Interviewer: The target is an HPr domain-containing protein from Clostridia, possibly just one domain of it: MTVRKVQFESMDEVNRFLDVTEHFPFAVDLKRGSRTVNGKSILGVASIGLGREMDFCAHVPELAPEITSSLGFCMR

The starting antibody Fv, numbered sequentially along each chain, is: VH: QVQLVESGGGVVQPGRSLRLSCAASGFTFSSFRMHWVRQAPGKGLEWVAVILVDPRLKYYADSVKGRFTISRDNSKNTLYLQMNSLRAEDTAVYYCARGEFVKRHRTHKMDIWGQGTMVTVSS VL: DIQMTQSPSTLSASVGDRVTITCRASQSIDTSLAWYQQKPGKAPKLLIYKASILQSGVPLRFSGSGSGTEFTLTISSLQPDDFATYYCQQSYDYYTFGQGTKVEIK

The two are predicted to dock like this:
Amino acid sequence: MTVRKVQFESMDEVNRFLDVTEHFPFAVDLKRGSRTVNGKSILGVASIGLGREMDFCAHVPELAPEITSSLGFCMR
Amino acid sequence: QVQLVESGGGVVQPGRSLRLSCAASGFTFSSFRMHWVRQAPGKGLEWVAVILVDPRLKYYADSVKGRFTISRDNSKNTLYLQMNSLRAEDTAVYYCARGEFVKRHRTHKMDIWGQGTMVTVSS
Amino acid sequence: DIQMTQSPSTLSASVGDRVTITCRASQSIDTSLAWYQQKPGKAPKLLIYKASILQSGVPLRFSGSGSGTEFTLTISSLQPDDFATYYCQQSYDYYTFGQGTKVEIK
């Protein structure tokens, strides 16, 4: 599992994130406190809220460099 | 007219290698992720590998990691599976399957399948 | 790994019967589930994706429902063409097929 910090500043950033994650074959979770949502679901991601740091949890040993680059805008 | 045709199956001894091909026609091959799925005789379906629209992004079932390599040549509309260090448990019909279109929501459906090519690994 | 368990393993039915097949996931997969039909010597055919969305060209007598861990495929009035093996497949975390359900003529 790969864990990174992410944060979204706008719904445009949420949509860009989903454009990347919706195509992953592995599961992605977003966690903030005790709350866990599906990182490939617009309803899940939107419900977390903007401007708050959260854990991006990908069910893969490491992210491909192409993926890390594509998500750079929201990585903290 | 949408069609997938597998080839390259055969009978091989354990430890040997085999390369499967899947020829695609009737659709924009480069815009779809592609899968290999296998079915041992008399058994159910087992997912093997996927290659995304970005051909650098490849993922495998644990049972084949390190031994199999999926690849694609978009200029030839062809998907490949390089199978090394073959084992008896790799004996199956191997299907290629078309995955989701690059601009679709996360459906992960496999909507077009080839007829399969048989791989037999026996001593 | 997410395990998918289908029930029943085999089901006998007559033309015209309502048939229900269940698929249970070892953890929540939201609606990331597809159903396939396979006849002997043939490739699988997609019927349902996202748990309940009918693939284009599939007869309306097929329907799917469920979310989370329990899913059903229903054939409202079984036809001769429907005698086959049915597989569910999760796509939440990689891809896992159920073991299959064979629908046989009674």
């Amino acid at each position: 599992m790969t864990v990174r910090k992410v944060q979204f500043e706008s719904m445009d950033e949420v949509n860009r994130f989903l454009d990347v994650t919706e195509h992953f074959p592995f599961a992605v979770d977003l966690k903030r406190g005790s709350r866990t949502v599906n990182g490939k679901s617009i309803l899940g991601v939107a419900s977390i809220g903007l401007g708050r740091e959260m854990d991006f949890c990908a069910h893969v040993p490491e992210l491909a460099p192409e993926i890390t680059s594509s998500l750079g805008f929201c990585m903290r | 007219q949408v069609q997938l045709v597998e080839s390259g199956g055969g009978v091989v001894q354990p430890g040997r290698s085999l390369r499967l091909s899947c020829a695609a026609s009737g659709f924009t091959f480069s815009s779809f992720r592609m899968h290999w799925v296998r079915q041992a005789p008399g058994k159910g379906l087992e997912w093997v590998a996927v290659i995304l629209v970005d051909p650098r992004l490849k993922y495998y079932a644990d049972s084949v990691k390190g031994r199999f390599t999926i690849s694609r040549d978009n200029s030839k509309n062809t998907l490949y599976l390089q199978m090394n260090s073959l084992r008896a448990e790799d004996t199956a019909v191997y299907y290629c399957a078309r995955g989701e279109f690059v601009k679709r929501h996360r459906t992960h459906k496999m909507d077009i399948w080839g007829q399969g090519t048989m791989v037999t690994v026996s001593s | 790994d997410i395990q998918m368990t289908q029930s029943p393993s085999t089901l006998s039915a007559s033309v015209g019967d309502r048939v229900t097949i269940t698929c249970r996931a070892s953890q929540s997969i939201d609606t990331s589930l597809a159903w396939y039909q396979q006849k002997p010597g043939k490739a699988p055919k997609l019927l349902i994706y996202k748990a309940s969305i009918l693939q284009s060209g599939v007869p309306l007598r097929f329907s799917g429902s469920g979310s989370g861990t329990e899913f059903t495929l229903t054939i409202s009035s079984l036809q001769p063409d429907d005698f086959a093996t049915y597989y569910c497949q999760q796509s939440y975390d990689y891809y896992t097929f159920g073991q299959g359900t064979k629908v046989e003529i009674k």

Where do they meet?

Designer: Around the target's P25, F26 and A27 loop. Light CDR-L3 lies along it, and heavy V50 and Y59 pack against it. Other heavy residues reach target E22, H23, E66 and I67, while the light chain extends to target D29, N38 and H59. All structures and changes in binding here are computed, not measured.

Interviewer: Is heavy L57Y + light Y95R predicted to gain affinity?

Designer: No, predicted affinity falls sharply. Heavy L57 rests on target I67 and light Y95 on target P25, and the mutant cannot be placed reliably. Extra bulk beside isoleucine or a charge against proline could be responsible.

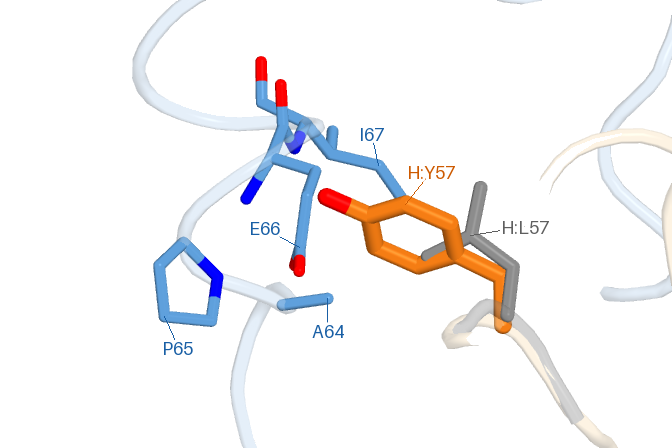
Heavy L57Y on the earlier pose near target E66 and I67, with the old side chain gray, the new orange and target residues blue. Dashes in these pictures mark polar contacts in a single prediction; the discussion ignores those that don't recur across predictions.

Interviewer: Would you expect light Y92I to bind less well than the working design?

Designer: Yes, much weaker binding is expected. The tyrosine packs against target A27 and N38 and hydrogen-bonds to target D29. Isoleucine keeps only backbone hydrogen bonds, to target A27 and K40, and heavy D54 ends up near the like-charged target E66. A short, branched side chain probably cannot cover the same surface.

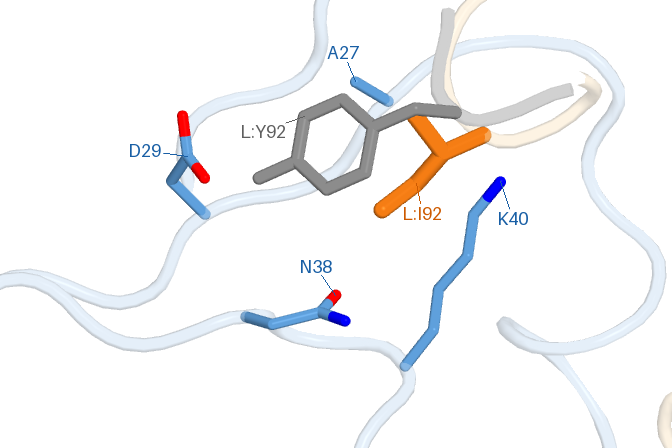
Light Y92I with target A27, D29, N38 and K40.

Interviewer: Is binding preserved with heavy R104L?

Designer: No, it's predicted to drop. This CDR-H3 arginine only grazes target E22 and H23, and leucine makes no lasting contact. Positive charge may help near that acidic helix even without a firm salt bridge.

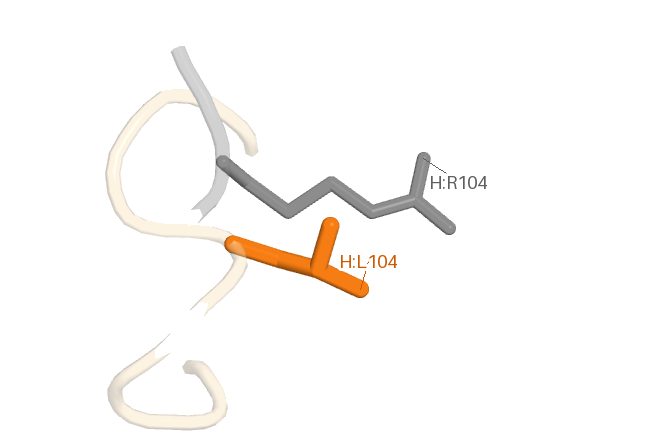
Heavy R104L, with no target residue close enough to draw.

Interviewer: Quick check on heavy V102P: gain, loss or wash?

Designer: A predicted gain, so it joins the working design. Valine brushes target H23 and proline has no stable contact, but neighboring heavy F101 now packs against target E22 and H23. Proline restricts the backbone, so it may shape CDR-H3 to present that ring. The gain comes despite heavy D54 approaching target E66.

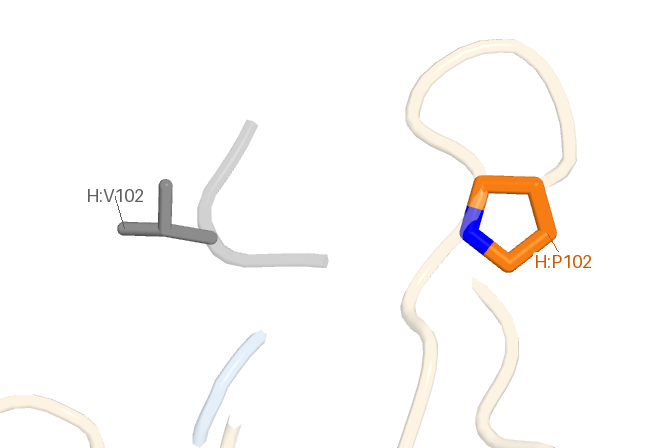
Heavy V102P, with the old binder laid onto the new pose and no target residue close enough to draw.

Interviewer: Does light D93A raise predicted affinity?

Designer: No, it lowers it greatly. The aspartate packs against target A27 and H59, hydrogen-bonding to the former's backbone and to the histidine. Alanine only skims target P25 and A27, and its methyl group cannot replace those bonds.

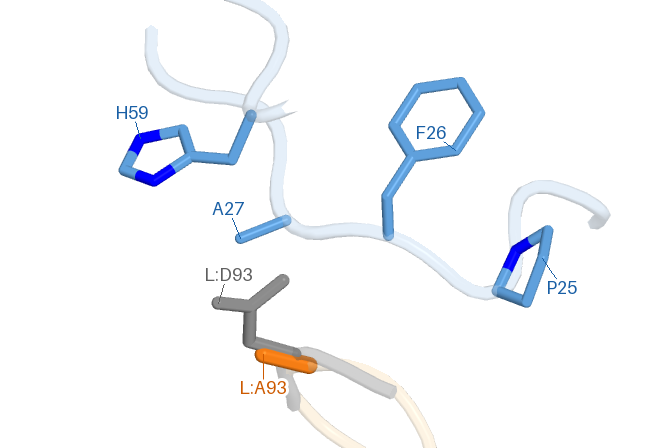
Light D93A with target P25, F26, A27 and H59.

Interviewer: Should we anticipate weaker binding from light D30T + light Y95D?

Designer: Yes, far weaker, with no dependable pose. Light D30 in CDR-L1 hydrogen-bonds to target N38, and light Y95 packs on target P25. Both mutants that put a charge at light 95 fare badly, suggesting a need for nonpolar contact, but each carries a second edit.

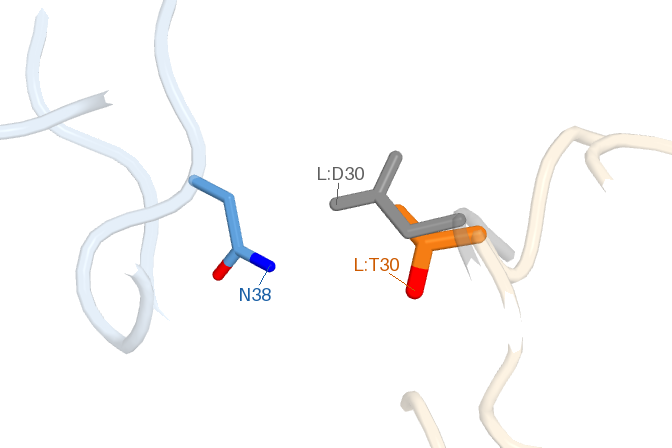
Light D30T with target N38.

Interviewer: Does binding hold up with heavy S31K?

Designer: It holds and improves in the prediction, so the edit is kept. Neither serine nor lysine at this CDR-H1 position has a lasting target contact, so contacts don't explain it. Long-range attraction to the site's acidic residues is one possibility.

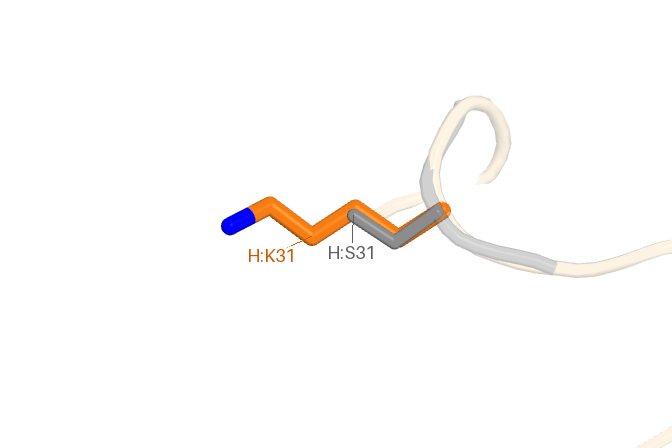
Heavy S31K, with no target residue close enough to draw.

Interviewer: Heavy R33L + light Y92T: gain, loss or wash?

Designer: A predicted loss. Heavy R33 hydrogen-bonds to the backbone of target H23, which leucine hardly reaches. Threonine trades the tyrosine's contacts with target A27, D29 and N38 for a backbone hydrogen bond to target K40. New hydrogen bonds from heavy K103 to target H23 and heavy R104 to target N15 apparently don't compensate. Either edit could account for the drop.

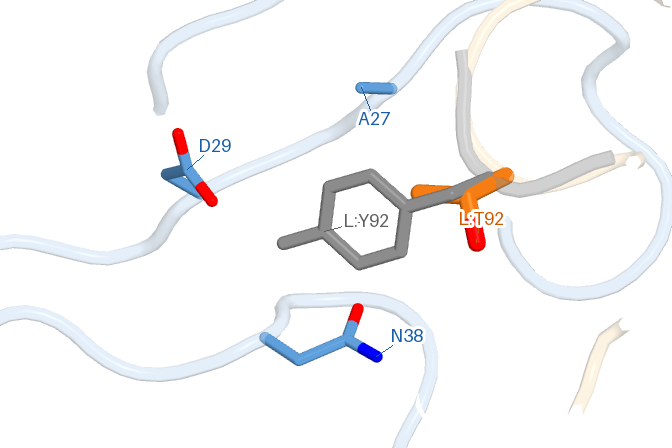
Light Y92T with target A27, D29 and N38.

Interviewer: Is heavy Y59S + light Y94H an affinity gain?

Designer: No, a large predicted loss, and the pose becomes uncertain. Both tyrosines pack against target P25 and F26. Light Y94 also forms a backbone-to-backbone hydrogen bond with target P25 and bonds to the backbone of target H59. Removing one ring and making the other smaller and more polar probably leaves this hydrophobic patch poorly covered.

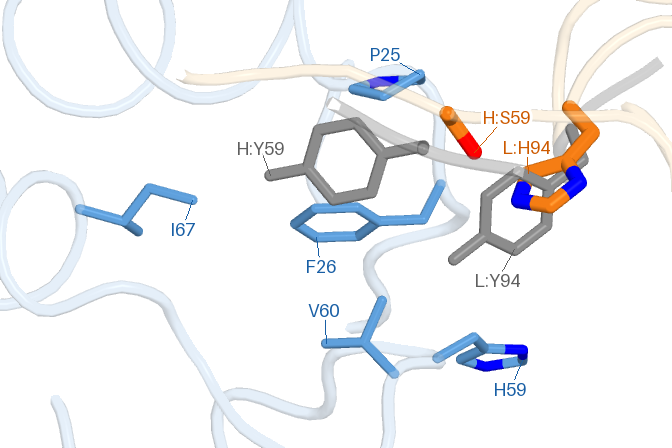
Light Y94H and heavy Y59S with target P25, F26, H59, V60 and I67.

Interviewer: Would you expect heavy Y59T + light D93M to bind less well?

Designer: Yes, much less well, and no trustworthy pose emerges. Threonine lacks the ring that meets target P25 and F26, while methionine lacks the carboxylate suited to the target's A27 backbone and H59. Their separate costs are unknown.

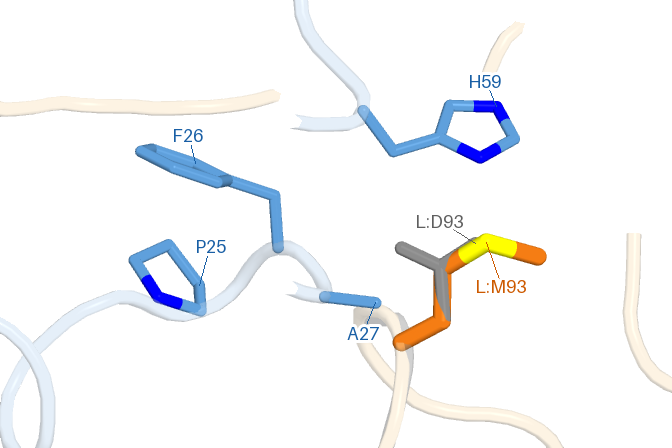
Light D93M on the earlier pose with target P25, F26, A27 and H59.

Interviewer: Is binding preserved with heavy H105L + light Y94F?

Designer: Yes, essentially preserved in the model, so the working design stays as it is. Heavy 105 has no stable contact either way. Phenylalanine loses the hydrogen bond to target H59, but keeps the backbone bond to target P25 and packs against target P25, F26 and now V60. Heavy K103 gains salt bridges with target D19 and E22. The hydroxyl looks dispensable, though the two edits could offset each other.

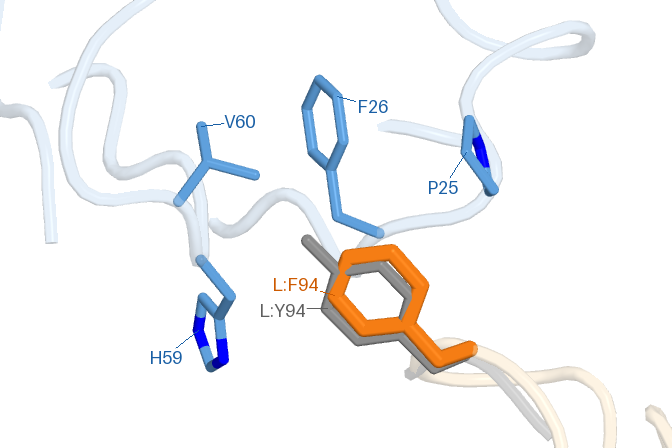
Light Y94F with target P25, F26, H59 and V60.

Interviewer: Your quick verdict on light Y92G + light Y94L?

Designer: A large predicted loss, with no reliable placement. CDR-L3 gives up the ring over target A27 and N38 and the ring over target P25 and F26. Leucine is hydrophobic, but with glycine introduced alongside it, we can't judge it alone.

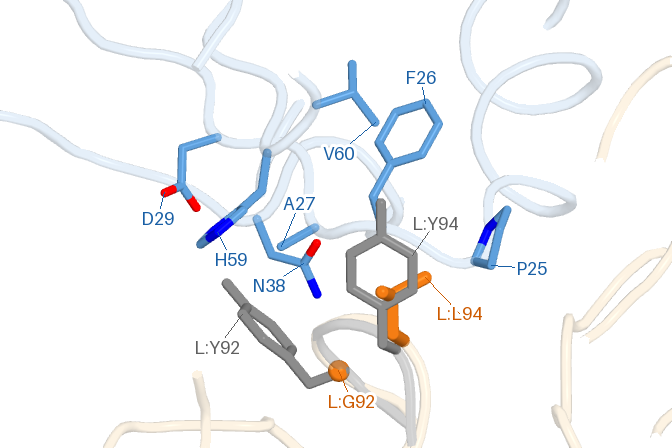
Light Y94L and Y92G on the earlier pose with target P25, F26, A27, D29, N38, H59 and V60.

Interviewer: Does light D93G improve affinity?

Designer: No, predicted affinity falls. The hydrogen bonds to target A27 and H59 disappear, leaving glancing contact with target P25, F26 and A27. Light Y92 gains a backbone hydrogen bond to target K40. Glycine's flexibility may allow that adjustment, which could be why it costs less than alanine.

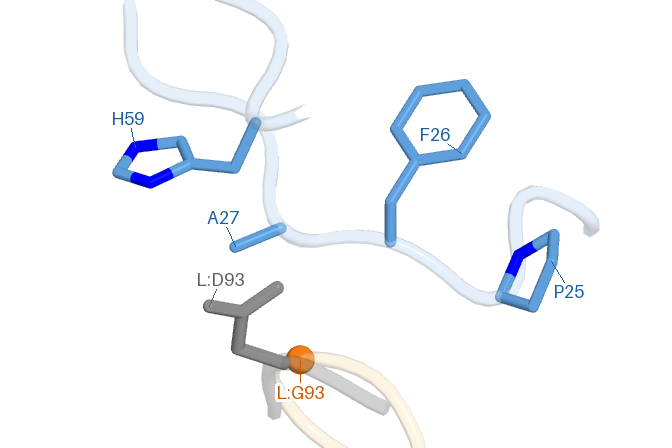
Light D93G with target P25, F26, A27 and H59.

Interviewer: Do you anticipate weaker binding for heavy R56K + light D93Y?

Designer: Yes, far weaker, and the model can't settle on a pose. Heavy R56 packs against target E66 and forms a salt bridge with it. Lysine retains the charge, whereas tyrosine puts a bulky ring in the aspartate's place by target A27 and H59. The other light 93 mutants make tyrosine the likelier cause, but it isn't isolated.

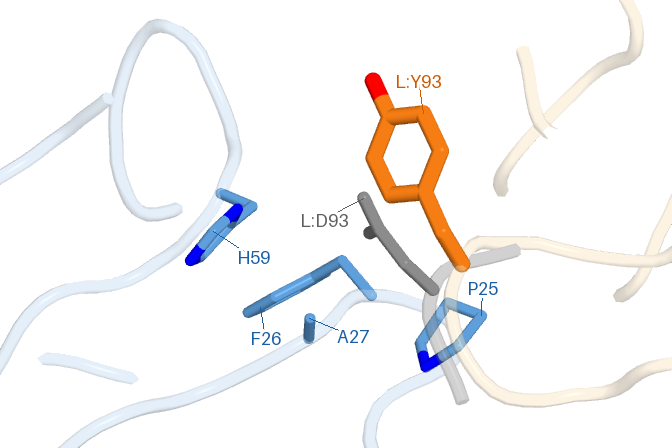
Light D93Y with target P25, F26, A27 and H59.

Interviewer: Is binding retained with light Y92W?

Designer: No, it's predicted to fall steeply. Tryptophan still packs against target N38 but loses target A27 and D29. Light D30 loses its bond to target N38, and heavy H108 its contacts with target E22 and H23, although heavy R106 gains packing on target E22. The larger ring seems to disturb the wider fit, so aromatic character alone is not enough.

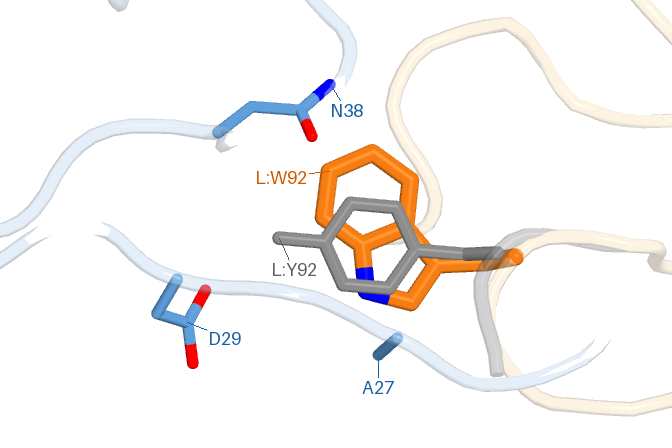
Light Y92W with target A27, D29 and N38.

Interviewer: Gain, loss or wash for light D93S?

Designer: A large predicted loss. Serine still touches target A27 but makes neither of the aspartate's hydrogen bonds. Its short, neutral hydroxyl is apparently no substitute for a carboxylate.

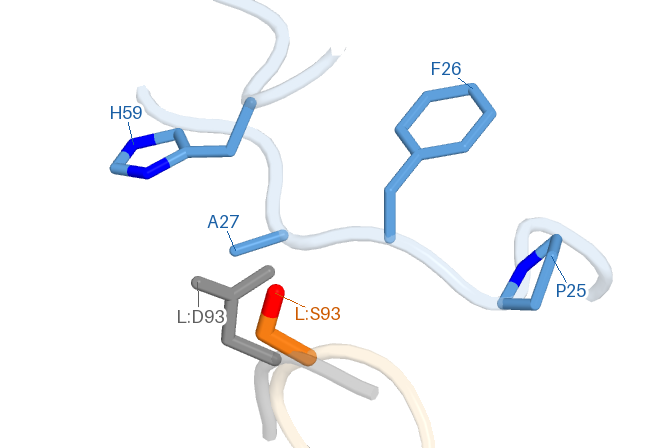
Light D93S with target P25, F26, A27 and H59.

Interviewer: Is heavy G99A + light Y94F a gain in affinity?

Designer: Yes, predicted affinity improves, and both edits are carried forward. Phenylalanine again keeps the backbone bond and packing at the target's P25 loop, exchanging the bond to target H59 for contact with target V60. Heavy 99 has no lasting contact as either residue, though alanine might stiffen the base of CDR-H3. Neither edit is tested alone, and contacts don't fully explain the gain, since heavy V50 leaves target P25, and hydrogen bonds from heavy H108 to target E22 and light D93 to target H59 vanish.

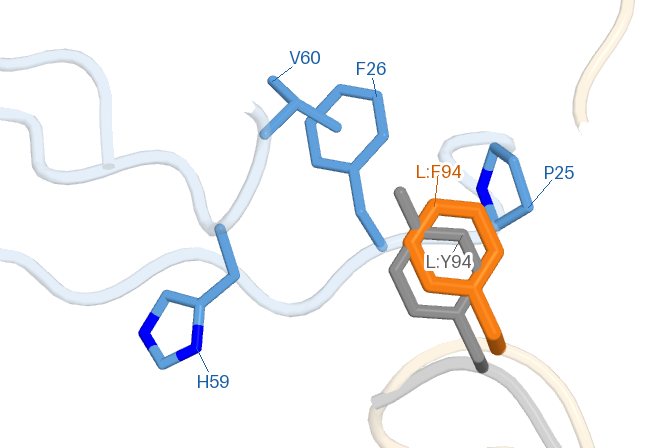
Light Y94F with target P25, F26, H59 and V60.

Interviewer: Would you expect heavy F32I + heavy H108W to bind less well?

Designer: No, comparable binding is expected, and the working design is unchanged. Heavy 32 has no stable contact before or after. Tryptophan, like histidine, packs against target H23 and hydrogen-bonds to it, plausibly because both offer a flat ring with an NH group. Heavy L52 gains contact with target P25, without a net benefit.

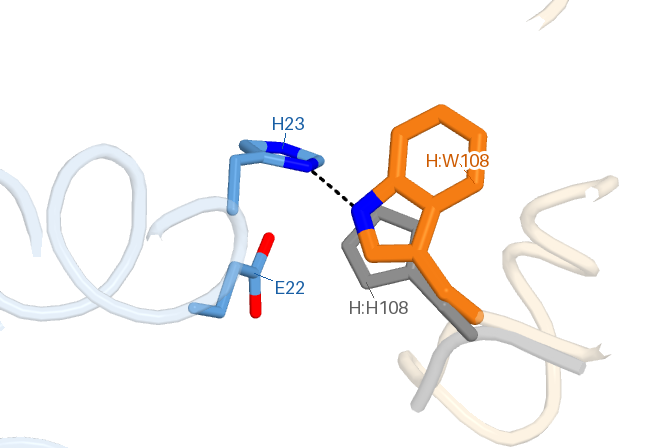
Heavy H108W with target E22 and H23.

Interviewer: Which design comes out best overall?

Designer: The one carrying heavy S31K + heavy G99A + heavy V102P + light Y94F. It has a confidently modelled interface and is predicted to bind far better than the start: VH: QVQLVESGGGVVQPGRSLRLSCAASGFTFSKFRMHWVRQAPGKGLEWVAVILVDPRLKYYADSVKGRFTISRDNSKNTLYLQMNSLRAEDTAVYYCARAEFPKRHRTHKMDIWGQGTMVTVSS VL: DIQMTQSPSTLSASVGDRVTITCRASQSIDTSLAWYQQKPGKAPKLLIYKASILQSGVPLRFSGSGSGTEFTLTISSLQPDDFATYYCQQSYDFYTFGQGTKVEIK

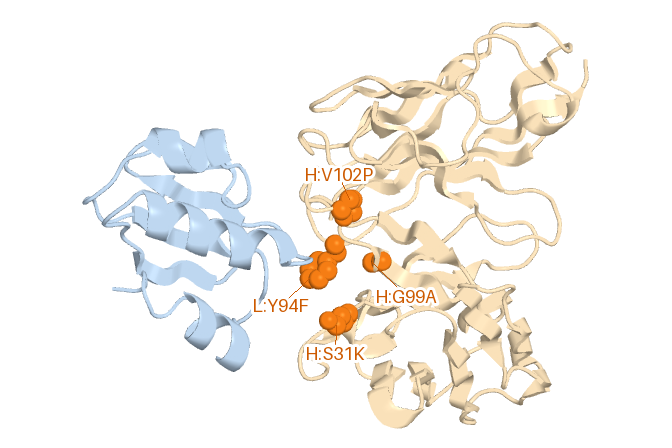
The final complex, with the target pale blue, the binder pale orange and changed side chains as orange spheres.

Interviewer: What does this target want from a binder?

Designer: The predictions favor aromatic packing around target P25 and F26, supplied by heavy Y59, light Y95 and light 94, where phenylalanine also reaches target V60. Evidence for those rings comes from paired edits. The clearest preferences are tyrosine at light 92, over target A27 and N38, and aspartate at light 93, bonded to the target's A27 backbone.

Around that core, the best model has heavy F101 and a hydrogen-bonding ring at heavy 108 against target H23, with heavy R33 bonded to its backbone. Heavy R106 pairs with target D19 and E22, heavy R56 with target E66, heavy L57 covers target I67, and light D30 bonds to target N38.

The predictions argue against replacing light Y92 or D93, removing heavy R104's charge and, less certainly, putting small or charged residues against target P25. They favor keeping that core and tuning positions with little direct contact, as with proline at heavy 102 and lysine at heavy 31.